# Side-chain replacements in a minibinder against a DUF4145 protein

The target is a DUF4145 domain-containing protein from the Terrabacteria group.

Target sequence: MENLEGFIQKINGFDNLKASEQIKFFIYFLTINDDSWVLPRDINNCFDKLHLQPYSNISSYMSKFSSGKNAIFIKSKLGYKLTRQAQKEISNIMGECISISVSDELFPLDILRNTQYYLEKIGFQMCACYEAGLYDASLVMMRKLLETLIIECFERYNIENEIKDNNGNFFYLSDLIPKFINSNKWNVSRNLSSYIKEVKKYGDLSAHNRRFFAHKSDFDKFKFELRQTVQEIVLLIDYPNWNKSA

Starting binder sequence: MPKRYAMIFLDRDFFRFLAFAYGEQFGVELDEEDVEEYIRDVKELQRRQGVVTVKDLRRKFEEFARRKGRR

Folding the sequences together gives this model.
């Protein structure tokens, strides 16, 4: 029998969904194997098990959407179930999901855990391509990861306009790195500057040299610097103290 | 020892990217219908075993490429 964590791992970006959308997946999980009714406290238990912030008034939400044209729940004295149409919609979503297992041999993905979903996704894709022997593709993902992290750093400190062209498009990695190193909003350590130069070398070769084809051994030359660069940038961003809603 | 991570994808973008990357590596020209067939093969494998490994993705592409060559 699949447990809650295993079920939720099948849902890409689940943690970034609105809590109201998360409720639909929880009630689906709780009802998929039998025809039982679900109480609001059962939904709260799902939020608690996953260490997620629960919806402030689950009972009110479920009751509101148990009637009318937009109903997604069926309400009874015993609790709630999904309507047939809502259950079908969730079943279709679950049928479109693909779960992939990847080694972190290239890069310890835990470094990205408390960042952003899209950063975790890019890092995962980089590791997947590496394990697949698709080394040029892995370098594409590496450049995307670094570009996105540097942009996040500029956005974190409200200076992202410094890294946009006249059309509002963000610079690519080769132009982002000098801006990052020379910014007066943070200090780039001597070590970080050295690490970034090594990673930039392979990013530039991958992007601009038609005759460069990556091999596994090339990653051995820079994977330490990559790990250190990403870790240092994540620390500079300081996600725990970034209040995006203020 | 390296740790293994699983990630669940709701969209096709990464698998489309992988299909074309494998096509380049194996010298197989793909259209969008080919990509859909490959993705269906991967989804069927996931239904049987729950999680798909990177080796499985390659193996399923090789099987698909052999079928395409027979047509």
């Amino acid at each position: 029998m699949e447990n809650l964590e295993g079920f939720i791992q099948k849902i890409n970006g689940f943690d970034n969904l609105k809590a109201s959308e998360q409720i639909k997946f929880f009630i689906y999980f709780l009802t998929i194997n039998d025809d039982s009714w679900v109480l609001p406290r059962d939904i709260n238990n799902c939020f608690d098990k996953l260490h997620l912030q629960p919806y402030s008034n689950i009972s009110s939400y479920m009751s509101k959407f148990s009637s009318g044209k937009n109903a997604i729940f069926i309400k009874s004295k015993l609790g709630y179930k999904l309507t047939r149409q809502a259950q079908k919609e969730i079943s279709n979503i679950m049928g479109e999901c693909i779960s992939i297992s990847v080694s972190d041999e290239l890069f310890p993905l835990d470094i990205l855990r408390n960042t952003q979903y899209y950063l975790e996704k890019i890092g995962f894709q980089m590791c997947a391509c590496y394990e697949a022997g698709l080394y040029d593709a892995s370098l594409v993902m590496m450049r995307k990861l670094l570009e996105t992290l540097i942009i996040e750093c500029f956005e974190r400190y409200n200076i992202e306009n410094e890294i946009k062209d006249n059309n509002g498009n963000f610079f690519y990695l080769s132009d982002l790195i000098p801006k990052f190193i020379n910014s007066n909003k943070w200090n780039v350590s001597r070590n970080l500057s050295s690490y970034i130069k090594e990673v930039k070398k392979y990013g530039d070769l991958s992007a601009h040299n038609r005759r460069f084809f990556a091999h596994k051994s090339d990653f051995d030359k820079f994977k330490f610097e990559l790990r250190q660069t990403v870790q240092e940038i994540v620390l500079l961003i300081d996600y725990p103290n970034w209040n995006k809603s203020a | 020892m390296p740790k293994r991570y699983a990630m669940i994808f709701l969209d096709r973008d990464f698998f489309r990217f992988l299909a074309f990357a494998y096509g380049e590596q194996f010298g197989v020209e793909l259209d969008e219908e080919d990509v859909e067939e490959y993705i269906r093969d991967v989804k069927e494998l996931q239904r049987r075993q729950g999680v798909v490994t990177v080796k499985d993705l390659r193996r399923k592409f090789e099987e698909f490429a052999r079928r395409k060559g027979r047509r």

All structures and binding effects here are computed, so experiments might show something different.

## Step 1: M to G at position 7, F to A at position 15

What does trimming two hydrophobic side chains do to the starting binder, our initial reference?

Result: The pair is predicted to be neutral, and the reference stays. In the binder's strand, G7 keeps the backbone hydrogen bond to target I100 but loses methionine's contacts with E120, K121 and F124. In the first helix, A15 gives up target I98 and I100. Neither large side chain appears essential.

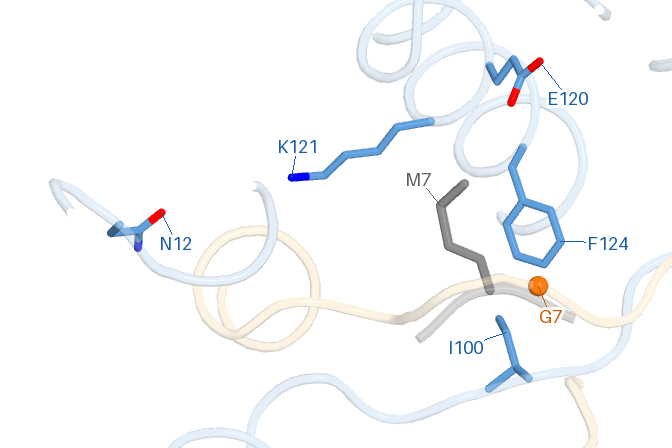
M to G at position 7, with the old side chain gray, the new residue orange, and target residues including I100, E120, K121 and F124 blue. In every panel, a dashed line is a polar contact in that particular model; some don't hold up in repeat predictions, and the text doesn't count them.

## Step 2: F to V at position 14, Q to L at position 46

How do branched aliphatic residues fare in the first and second helices?

Result: Predicted binding is far weaker. In the reference, F14 rests against target Q125, A128 and M141, while Q46 hydrogen-bonds to the backbone of target C97 and S99. The variant cannot be placed reliably on the target, and neither replacement can be blamed alone.

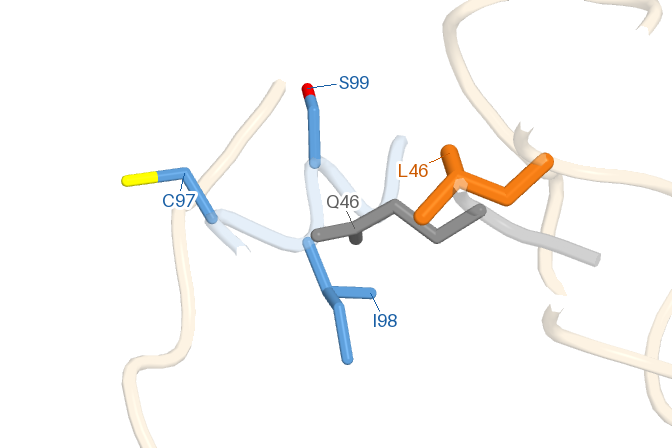
Q to L at position 46, with target C97, I98 and S99.

## Step 3: Q to M at position 46

What if only this glutamine changes, to a flexible nonpolar residue?

Result: Predicted affinity is about the same, so Q46 stays. M46 still lies against target I98 but lacks the amide's hydrogen bonds, which suggests they are dispensable.

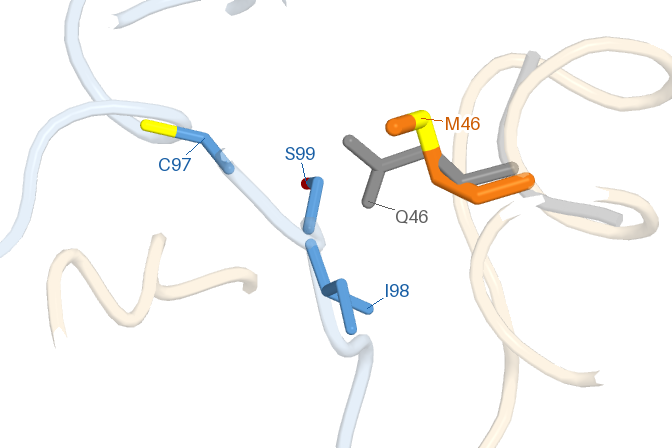
Q to M at position 46, beside target C97, I98 and S99.

## Step 4: F to Q at position 14, K to Y at position 43

What happens when the first helix trades a ring for an amide and the second gains a ring?

Result: Predicted affinity decreases sharply. The replacements remove the hydrophobic F14 and also K43, which touches target I98 and forms a salt bridge with E96. No trustworthy arrangement of the complex emerges. As in step 2, position 14 is a suspect but is not isolated.

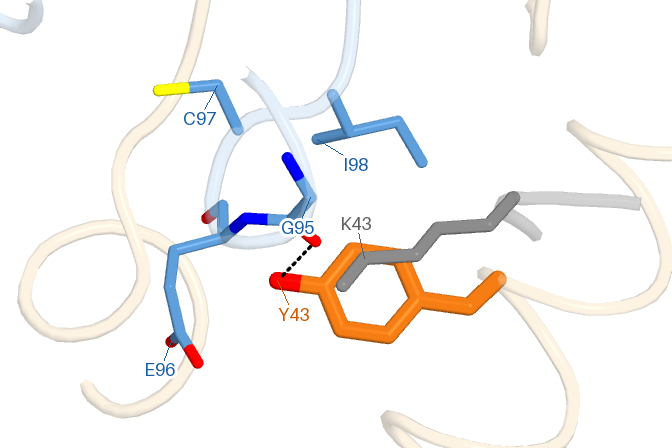
K to Y at position 43, near target E96 and I98.

## Step 5: F to M at position 9

How does methionine compare with this aromatic strand residue?

Result: The replacement is predicted to be neutral and is not kept. F9 contacts target I100, K121 and F124 and pairs with the backbone of I98, whereas M9 only grazes C97 and I98. The contacts do not explain why this costs so little.

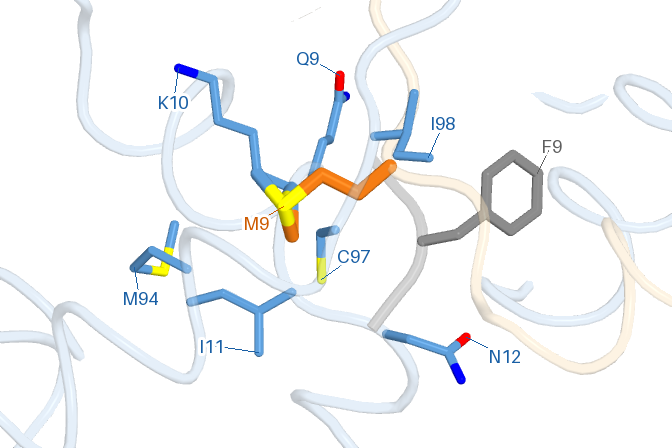
F to M at position 9, with target K10, N12, C97 and I98.

## Step 6: F to I at position 14

What follows when position 14 stays hydrophobic without a ring?

Result: Predicted binding is weaker. I14 merely brushes target Q125 and misses A128 and M141, and binder F17 also loses target M141. The shorter, branched side chain probably cannot cover the same surface.

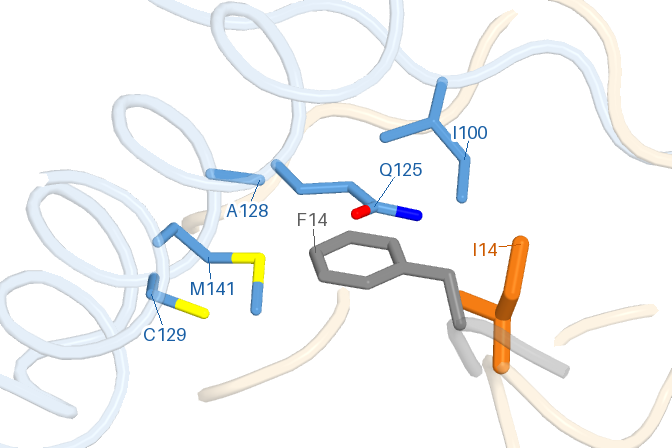
F to I at position 14, with target Q125, A128 and M141.

## Step 7: P to H at position 2, F to Y at position 15

What is the effect of adding hydrogen-bonding groups at these positions?

Result: Together they are predicted to be deleterious. H2 keeps target E105 and bonds to D104, while Y15 keeps target I98 and I100 and bonds to the I98 backbone. Binder F14 loses target A128, but that also happens in the neutral step 1, so the cause is unclear.

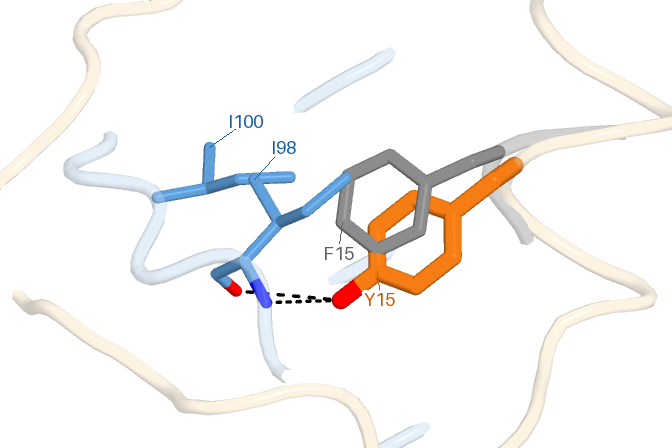
F to Y at position 15, beside target I98 and I100.

## Step 8: F to L at position 9

How does leucine behave in this strand position?

Result: Predicted affinity is essentially unchanged, and F9 stays. L9 retains the backbone bond to target I98 and the contact with I100, but not those with K121 and F124. As in step 5, the ring seems optional.

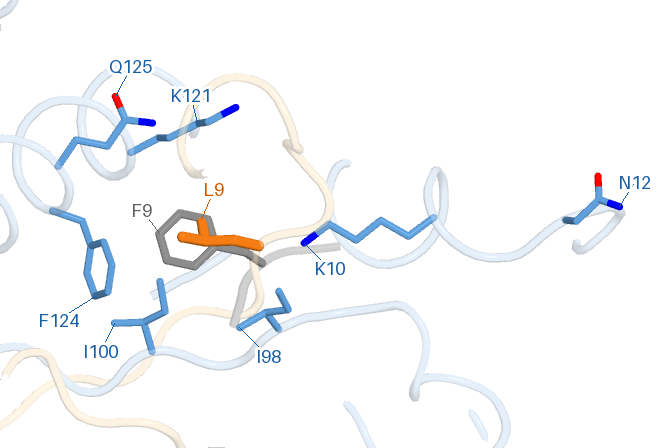
F to L at position 9, with target I98, I100, K121 and F124.

## Step 9: I to V at position 8, F to Y at position 14

What comes of a shorter strand residue and a hydroxyl on ring 14?

Result: Predicted affinity is lower. V8 touches target C97 just as I8 does. Y14 keeps target Q125 but exchanges A128 and M141 for I100. The hydroxyl may displace the ring, although this pair cannot separate the two effects.

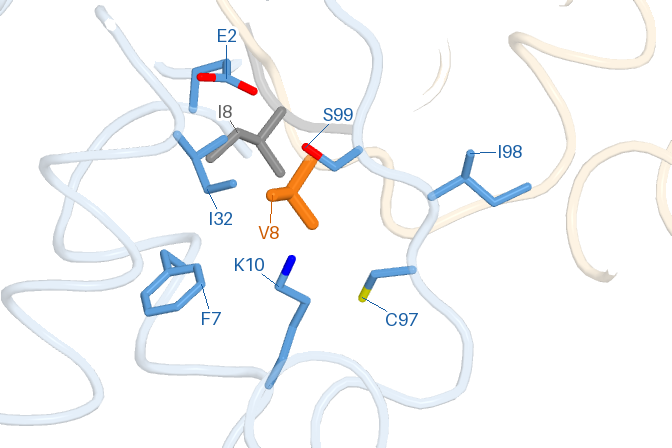
I to V at position 8, near target I32, C97 and S99.

## Step 10: R to N at position 4, F to M at position 17

How does the binder respond to losing a charge and a ring?

Result: Predicted binding is about as strong, and the reference stands. R4 hydrogen-bonds to target S101 and forms a salt bridge with E131, while N4 only skims S101 to S103. M17 meets target C129 instead of A137 and M141. The original contacts look replaceable, at least in this combination.

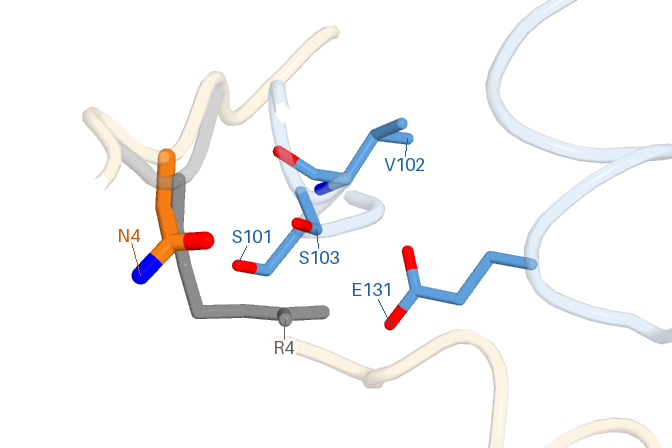
R to N at position 4, with target S101, V102, S103 and E131.

## Step 11: Y to F at position 22

What does removing a hydroxyl from this first-helix ring do?

Result: Predicted affinity increases greatly, and this variant becomes the reference. Y22 lies against target L134, and F22 reaches both L134 and A132. These side chains are nonpolar, so a plain ring probably settles against them without the cost of stripping water from a hydroxyl.

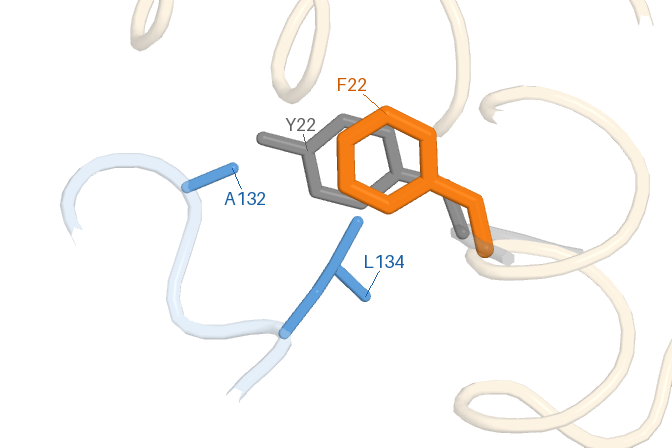
Y to F at position 22, beside target A132 and L134.

## Step 12: F to D at position 14

How does a negative charge fare here, with F22 in place?

Result: The replacement is predicted to be strongly deleterious. D14 forms a salt bridge with target K121 but abandons Q125 and A128. The binder shifts, and its K3 loses backbone hydrogen bonding with target D104. The charge pair apparently cannot substitute for the ring's packing.

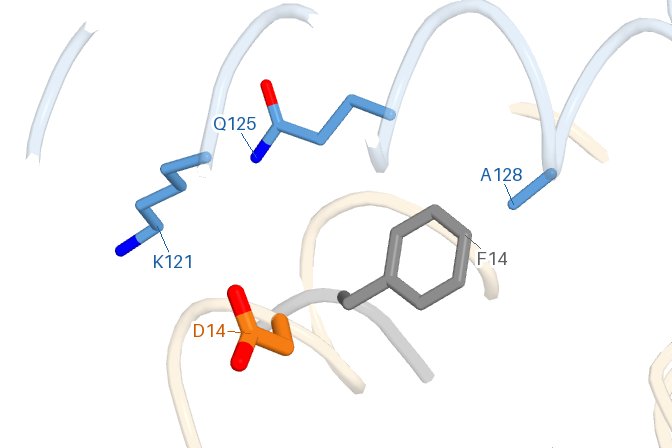
F to D at position 14, with target K121, Q125 and A128.

## Step 13: R to H at position 4, F to Y at position 22

What if histidine enters the strand while tyrosine returns to the helix?

Result: Predicted binding is much weaker. H4 touches target V102 and S103 but lacks arginine's bonds to S101 and E131. Y22 loses target L134 and hardly reaches A132. Step 11 points to the hydroxyl as the likely cause, though H4 may contribute.

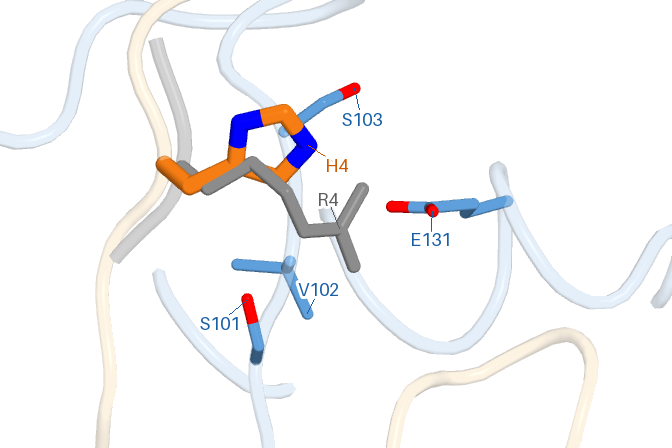
R to H at position 4, near target S101, V102, S103 and E131.

## Step 14: F to Y at position 14

What does tyrosine do here as the only replacement?

Result: Predicted affinity is far lower. Y14 holds on to target Q125 but loses A128, and binder V52 parts from target I100. As in step 9, the hydroxyl seems to keep the ring from seating against the target's alanine.

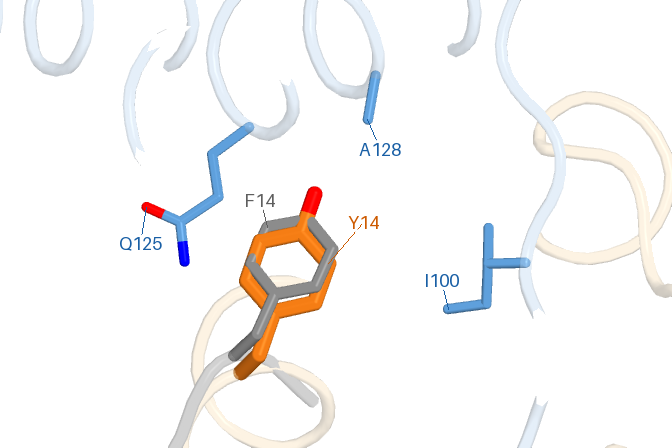
F to Y at position 14, with target I100, Q125 and A128.

## Step 15: A to T at position 6, K to E at position 43

What follows from a branched strand residue and a charge reversal in the second helix?

Result: The pair is predicted to be beneficial and joins F22 in the reference. T6, like A6, only brushes target S99 to S101 and F124. E43 keeps target I98 but loses the E96 salt bridge, and binder F14 gains target C129. These contacts do not clearly explain the gain. Threonine's preference for strands might help, but neither replacement is tested alone.

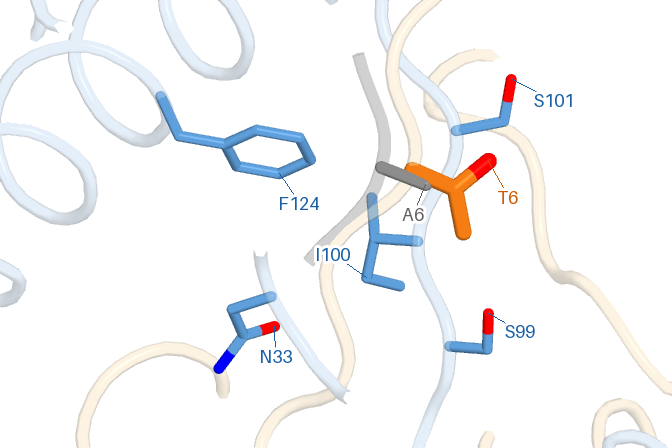
A to T at position 6, near target S99, I100, S101 and F124.

## Step 16: P to S at position 2, Q to I at position 25

How do a polar residue near the N-terminus and a nonpolar one in the first helix compare with the reference?

Result: Predicted affinity decreases, so neither is kept. S2 loses proline's contact with target E105. Q25 hydrogen-bonds to the backbone of target G133 and rests on L134, whereas I25 cannot make that bond and scarcely meets L134. Either loss could matter.

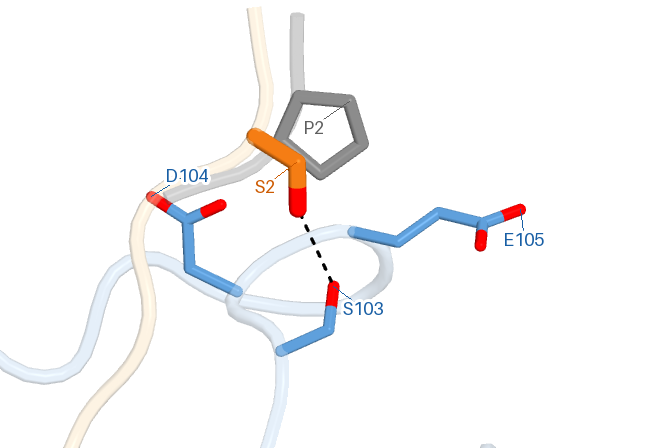
P to S at position 2, with target S103, D104 and E105.

## The final design and what the target favors

The best design comes from step 15 and carries A to T at position 6, Y to F at position 22 and K to E at position 43. Its predicted binding is far stronger than the starting binder's, and its interface is modelled with confidence.

Final binder sequence: MPKRYTMIFLDRDFFRFLAFAFGEQFGVELDEEDVEEYIRDVEELQRRQGVVTVKDLRRKFEEFARRKGRR

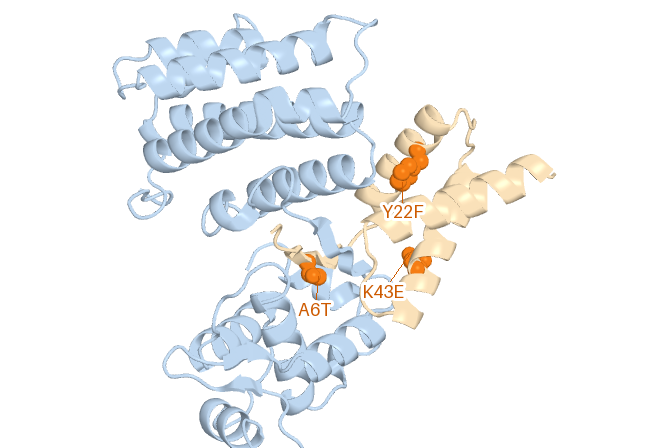
The final complex, with the target pale blue, the binder pale orange and the side chains that differ from the start as orange spheres.

The predictions most clearly favor phenylalanine at binder positions 14 and 22, the first against target Q125, A128 and C129, the second against A132 and L134. They argue against tyrosine at either position, and against isoleucine or aspartate at 14. Valine and glutamine there also fare badly, though only tested in pairs.

The modelled binder also pairs its backbone with target residues 98 to 104, through positions 3, 5, 7, 9 and 52. Side chains nearby are more forgiving: position 9 accepts leucine or methionine, and 46 accepts methionine. On paired evidence only, the predictions favor T6 with E43, and keeping P2, F15 and Q25. They give no reason to chase extra hydrogen bonds or salt bridges at the expense of nonpolar packing at 14 and 22.